# Point mutations in a minibinder against the TIR domain of mouse Toll-like receptor 12

A leucine on one helix of the TIR domain of mouse Toll-like receptor 12 marks the target site, offering both its side chain and its backbone to a 94-residue minibinder. All structures and binding changes described here are computational predictions, not observations.

Target sequence: FLFDVFVSHCRQDQGWVIEELLPALEGFLPAGLGLRLCLPERDFEPGKDVVDNVVDSMLSSRTTLCVLSGQALCNPRCRLELRLATSLLLAAPSPPVLLLVFLEPISRHQLPGYHRLARLLRRGDYCLWPEEEERKSGFWTWLRSRL

Starting binder: GLEEVHLRIGRVINMLRQGARPSPLIREIERAIREAERALRRARERGASEETIEGLRQLIRDLEELRGAIRRGELSPEVSKEFQRRLLRATLID

Predicted structure:
Amino acid sequence: FLFDVFVSHCRQDQGWVIEELLPALEGFLPAGLGLRLCLPERDFEPGKDVVDNVVDSMLSSRTTLCVLSGQALCNPRCRLELRLATSLLLAAPSPPVLLLVFLEPISRHQLPGYHRLARLLRRGDYCLWPEEEERKSGFWTWLRSRL
Amino acid sequence: GLEEVHLRIGRVINMLRQGARPSPLIREIERAIREAERALRRARERGASEETIEGLRQLIRDLEELRGAIRRGELSPEVSKEFQRRLLRATLID
Repeated sequence: FLFDVFVSHCRQDQGWVIEELLPALEGFLPAGLGLRLCLPERDFEPGKDVVDNVVDSMLSSRTTLCVLSGQALCNPRCRLELRLATSLLLAAPSPPVLLLVFLEPISRHQLPGYHRLARLLRRGDYCLWPEEEERKSGFWTWLRSRL
Repeated sequence: GLEEVHLRIGRVINMLRQGARPSPLIREIERAIREAERALRRARERGASEETIEGLRQLIRDLEELRGAIRRGELSPEVSKEFQRRLLRATLID
């Protein structure tokens, strides 16, 4: 794989991706090598069809990480990315190739295709970003263990 | 729905990514073709859109082309990636 993780996120959540996710994954792995992240704002080809960029990024990445907020669920590209990820990744029994990170509490009625996600949710392939600073280290421990 | 078709497509894509041997891969492609043909018949009976009907026809052609490439020993990494791309896009058919 060209990348370890494709990071699906909306523009409104880019600050969290740049300021929290990127340093935690690229700089601190015990193997001494950072994960190779695929970010739309950095790695998409300009002028290429958006669907082709998404498809190529998912197929070139070992894992897809969907960063979900209320804004991301209203974003057409993020909804497309989630649809494609559920179609590809729910047919793959193991290892988990789709992880969900919720930046805020989101009800299951807000998730497109919830019935397709039910198996992933039962496996615990998701985590909520905590509000409390003291709980954030546990979040990173969880995320790194799944990557 | 097209849920069974999408699951079959996903399985073919993952077998391609894993470098599955030709015989199991061809069997799964043949299952995907049969499911897509059933879905096409159901879509015509219920009066589905032209886009849905043509999407299913194109999916069947892509699966047949993939099967042919495997039988001829012509599935290079580049050709495999192109079929993975086409098939993943096909999961957007409604």

That leucine, target Leu88, meets binder helices 1 and 4. Helix 4 also covers a hydrophobic patch formed by target Val55, Leu59, Leu80 and Leu84, with charged residues around it. Each variant is built on and compared with the incumbent, the best design up to that point.

## p.Leu88Phe

The predicted effect of p.Leu88Phe is weaker binding. The binder's own Leu88, on helix 4, rests against target Val55, Leu59, Leu84 and Leu88. Phenylalanine keeps these partners and adds target Met58, so the loss may reflect a poorer fit of the rigid ring. Leucine stays.

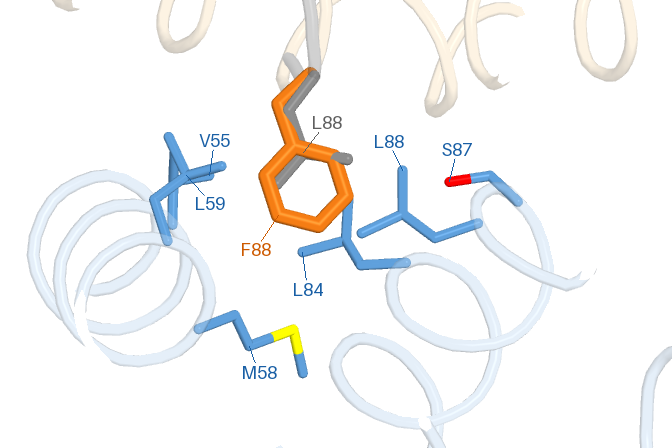
Binder p.Leu88Phe near target Val55, Met58, Leu59, Leu84 and Leu88, with the old side chain gray, the new one orange and target residues blue. Dashes in these pictures mark polar contacts in a single prediction; only those that persist from model to model count as bonds in the text.

## p.Leu88Gln

For p.Leu88Gln, predicted affinity is greatly diminished versus the incumbent. The variant cannot be placed reliably on the target. A polar amide would probably shed water without finding good hydrogen-bond partners among the hydrophobic side chains that surround the leucine.

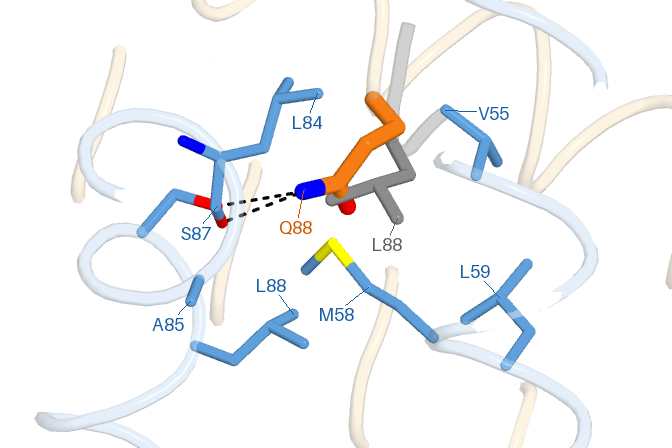
Binder p.Leu88Gln among target Val55, Leu59, Leu84 and Leu88.

## p.Asp94Ala

The sequence containing p.Asp94Ala is predicted to bind much more loosely. Asp94, in the binder's terminal loop, forms a salt bridge with target Arg83, whereas alanine makes no lasting contact. Removing a negative charge near that arginine may contribute, although the bridge itself need not be the whole explanation.

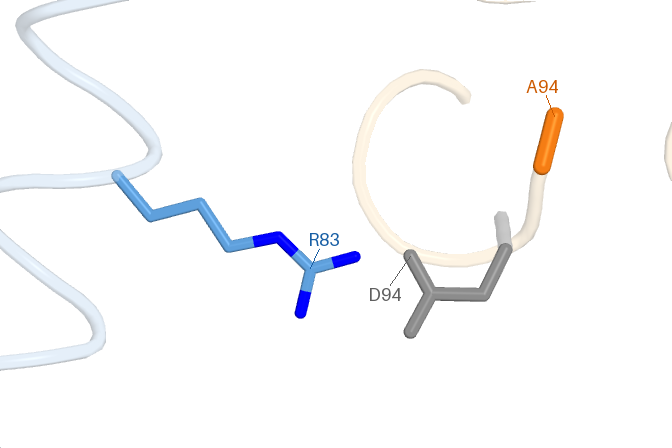
Binder p.Asp94Ala beside target Arg83.

## p.Thr91Tyr

With p.Thr91Tyr on the binder, computed affinity decreases sharply. Thr91 on helix 4 sits against target Ser87, and the tyrosine variant has no dependable bound arrangement. The space that suits a small threonine is plausibly too tight for an aromatic ring.

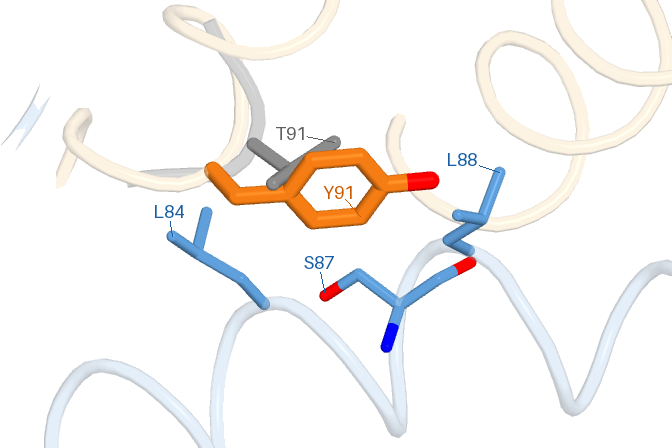
Binder p.Thr91Tyr, overlaid on the incumbent's pose, with target Leu84, Ser87 and Leu88.

## p.Asn14Gln

The expected result of p.Asn14Gln is binding that is about as strong as before. Asn14 on binder helix 1 hydrogen-bonds to the backbone of target Leu88, and glutamine does the same. The longer amide appears tolerated but offers no clear advantage, so asparagine stays.

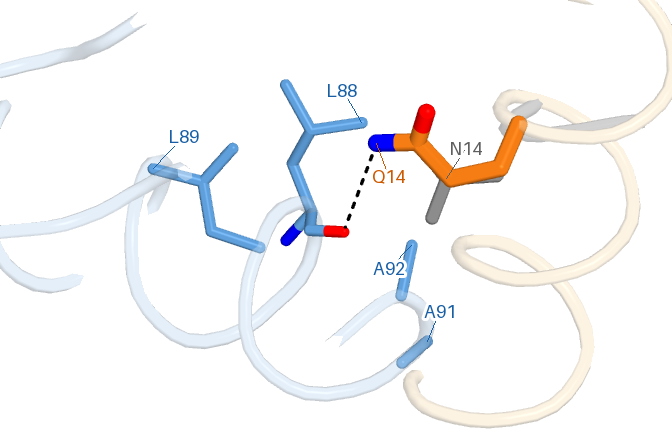
Binder p.Asn14Gln with target Leu88, Leu89, Ala91 and Ala92.

## p.Leu88Ile

For p.Leu88Ile, modelled affinity falls far below the incumbent's. Isoleucine still meets target Val55, Leu59 and Leu84 but misses target Leu88. Helix 1 suffers too: binder Ile13 and Asn14 lose their contacts with target Leu88, and binder Arg17 loses its hydrogen bond to the backbone of target Ser61. Branching closer to the backbone may change how both helices seat, even though hydrophobicity is conserved.

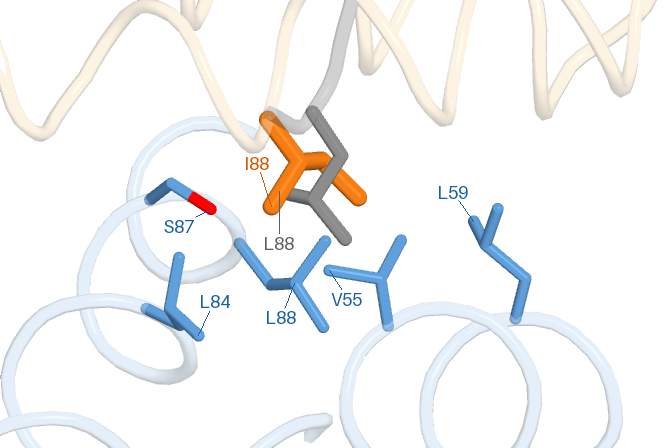
Binder p.Leu88Ile facing target Val55, Leu59, Leu84 and Leu88.

## p.Leu92Asp

The sequence containing p.Leu92Asp is expected to hold the target far more loosely. Binder Leu92 lies against target Leu80 and Leu84 while its backbone hydrogen-bonds to target Arg83. With aspartate, the binder's placement becomes uncertain. Burying a carboxylate against leucines presumably costs more than the nearby arginine can repay.

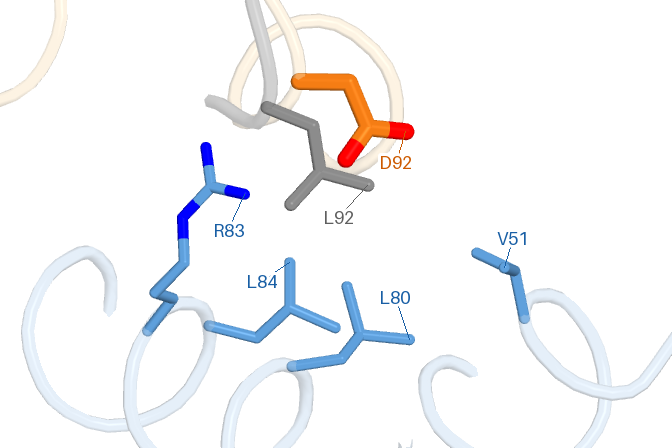
Binder p.Leu92Asp, overlaid on the incumbent's pose, with target Val51, Leu80, Arg83 and Leu84.

## p.Glu3Ile

With p.Glu3Ile on the binder, predicted affinity decreases. Glu3, early in helix 1, leans on target His115 and hydrogen-bonds to it. Isoleucine only grazes target His115 and Arg116, which suggests that this polar edge prefers a side chain able to accept hydrogen bonds.

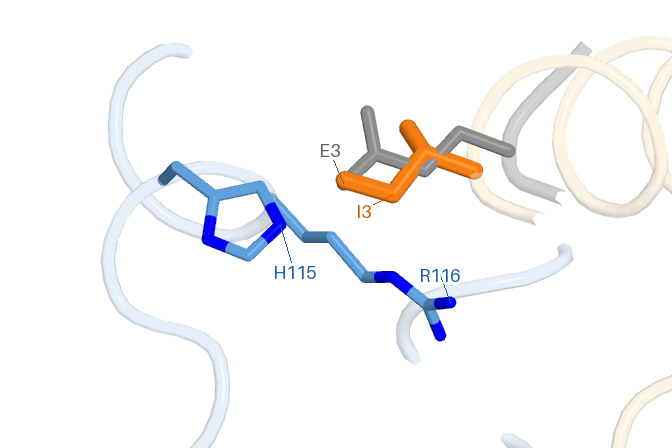
Binder p.Glu3Ile near target His115 and Arg116.

## p.Arg11Leu

The predicted effect of p.Arg11Leu is much weaker binding. Arg11 on binder helix 1 only brushes target Ala91, yet the leucine variant yields no trustworthy complex. So faint a contact does not explain so large a loss. The starting design remains the incumbent.

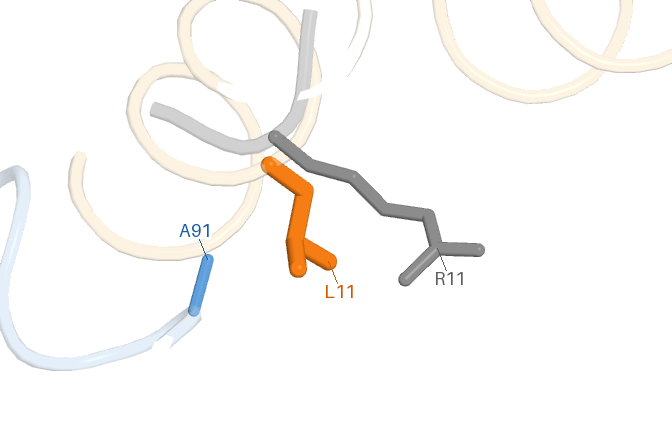
Binder p.Arg11Leu beside target Ala91.

## p.Gly10Ala

For p.Gly10Ala, predicted affinity improves over the incumbent. Gly10 on binder helix 1 lightly touches target Ser87 and Ala91, and alanine extends that touch to target Leu90. The methyl group may fill a small gap or steady the helix, since alanine favors helices more than glycine does. The salt bridge from binder Asp94 to target Arg83 disappears, so that pairing seems dispensable in this variant. The mutation is carried forward.

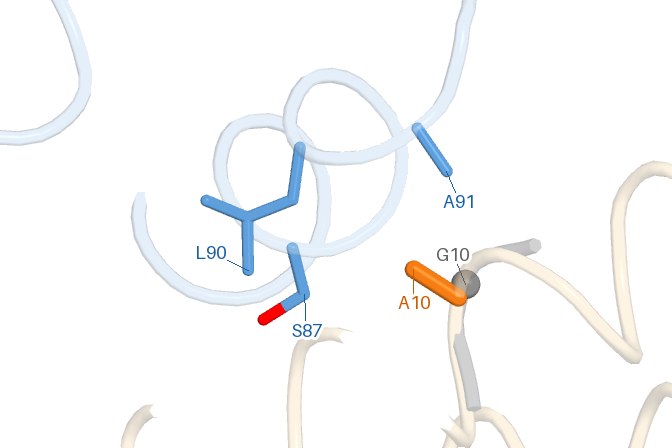
Binder p.Gly10Ala facing target Ser87, Leu90 and Ala91.

## p.Lys81Phe

The sequence containing p.Lys81Phe is predicted to bind more tightly. Lys81 on binder helix 4 touches target Leu59 in the starting design but has no stable partner in the incumbent. Phenylalanine settles against target Asp56 and Leu59, probably extending the coverage of the hydrophobic patch. It joins Ala10 in the new incumbent.

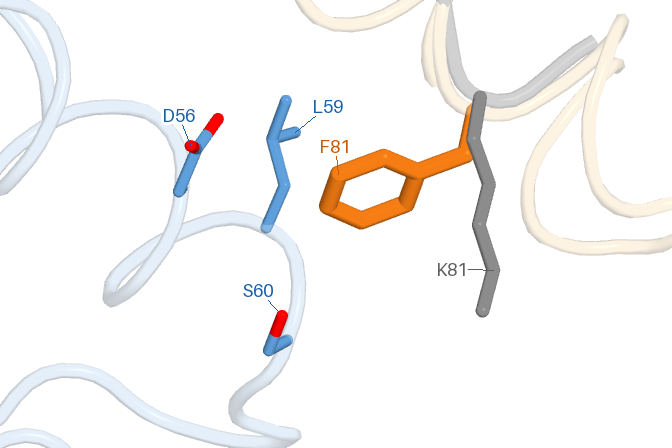
Binder p.Lys81Phe with target Asp56, Leu59 and Ser60.

## p.Arg17Tyr

With p.Arg17Tyr on the binder, computed affinity drops steeply. Arg17 on helix 1 lies against target Phe1 and hydrogen-bonds to the backbone of target Ser61. Tyrosine keeps target Phe1 and reaches target Pro93 but forfeits the hydrogen bond. Binder Ala10 gains contact with target Ala91, while binder Ile13 parts from target Leu88. The new packing apparently cannot replace what is lost, and arginine stays.

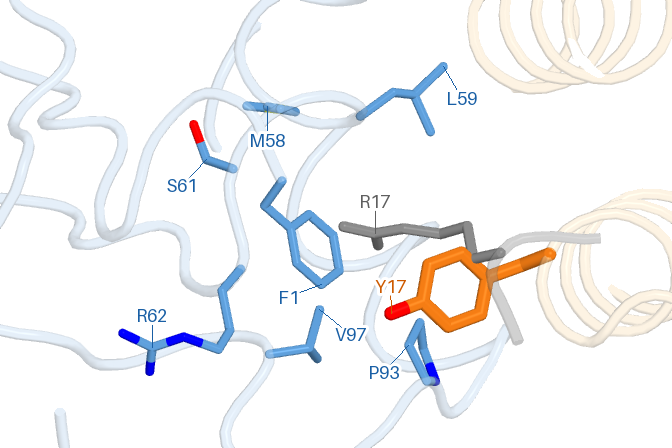
Binder p.Arg17Tyr among target Phe1, Leu59, Ser61 and Pro93.

## p.Gln18Met

The expected result of p.Gln18Met is essentially unchanged binding. Gln18 on binder helix 1 skims target Pro93, and methionine skims target Phe1 instead. Both contacts are marginal, consistent with a peripheral position, and the mutation is not adopted.

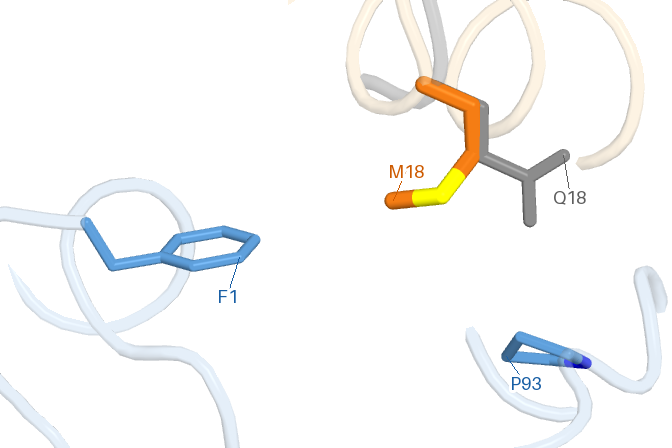
Binder p.Gln18Met near target Phe1 and Pro93.

## p.Leu7Lys

For p.Leu7Lys, modelled affinity rises above the incumbent's. Both side chains at this helix 1 position rest on target Leu90, but with lysine, binder Ala10 fits more closely against target Leu90 and Ala91. Lysine's hydrocarbon stem may preserve the nonpolar contact while its flexibility lets the helix settle. The mutation is carried forward with Ala10 and Phe81.

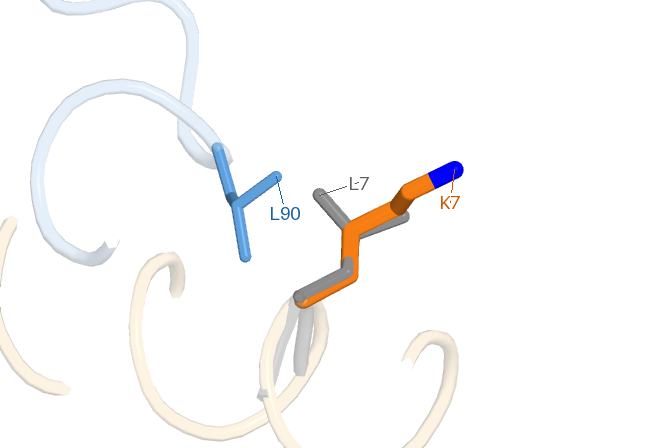
Binder p.Leu7Lys beside target Leu90.

## p.Gln84Ala

The sequence containing p.Gln84Ala is predicted to bind more loosely. Glutamine and alanine both contact target Leu59 from binder helix 4, but in the variant binder Arg11 loses a contact it now makes with target Ala91. The shorter side chain may cover less of the leucine and let the binder shift. Glutamine stays.

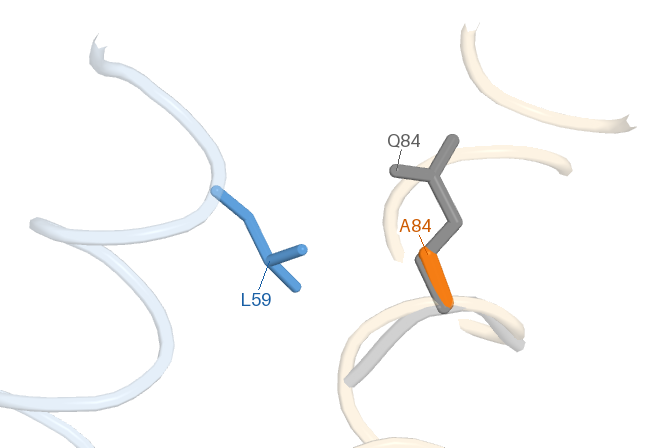
Binder p.Gln84Ala beside target Leu59.

## The design with p.Leu7Lys, p.Gly10Ala and p.Lys81Phe

The best design overall combines these three mutations. It is predicted to bind far better than the starting design, and its interface is modelled with confidence.

Final binder: GLEEVHKRIARVINMLRQGARPSPLIREIERAIREAERALRRARERGASEETIEGLRQLIRDLEELRGAIRRGELSPEVSFEFQRRLLRATLID

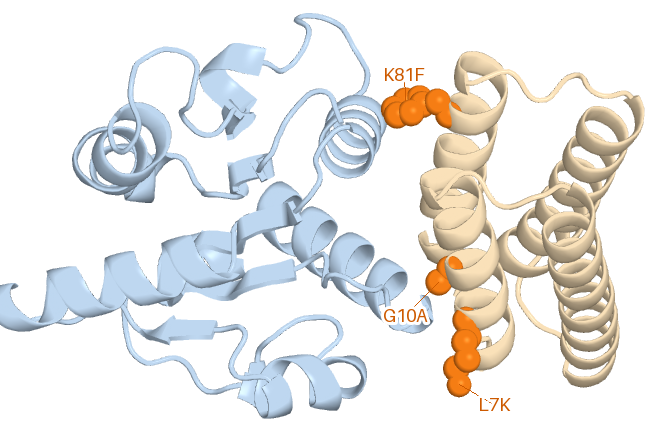
The whole final complex, with the target pale blue, the binder pale orange and the side chains of binder Lys7, Ala10 and Phe81 as orange spheres.

## What the target wants from a binder

On binder helix 4, the predictions favor nonpolar side chains of closely matched shape. Leucine at position 88 suits the central patch better than phenylalanine, isoleucine or glutamine. Leu92 covers target Leu80 and Leu84, Phe81 and Gln84 meet target Leu59, and the small Thr91 fits against target Ser87. Binder Arg85 pairs with target Asp56, and binder Arg89 with target Asp49 and Asp52, although no variant tests either arginine.

On binder helix 1, the predictions favor alanine at position 10 and lysine at position 7, both against target Leu90. They also favor Arg17, probably for its hydrogen bonds to the target backbone, and Glu3, which in the final design forms a salt bridge with target Arg116. Position 14 accepts either amide, and position 18 accepts glutamine or methionine. Binder Arg11 and Asp94 appear worth keeping, for reasons their contacts do not fully reveal.

The predictions disfavor a reshaped or polar side chain at binder position 88, a bulky ring at 91, a negative charge at 92, truncation at 84, and trading the hydrogen bonds at 3 and 17 for nonpolar contact.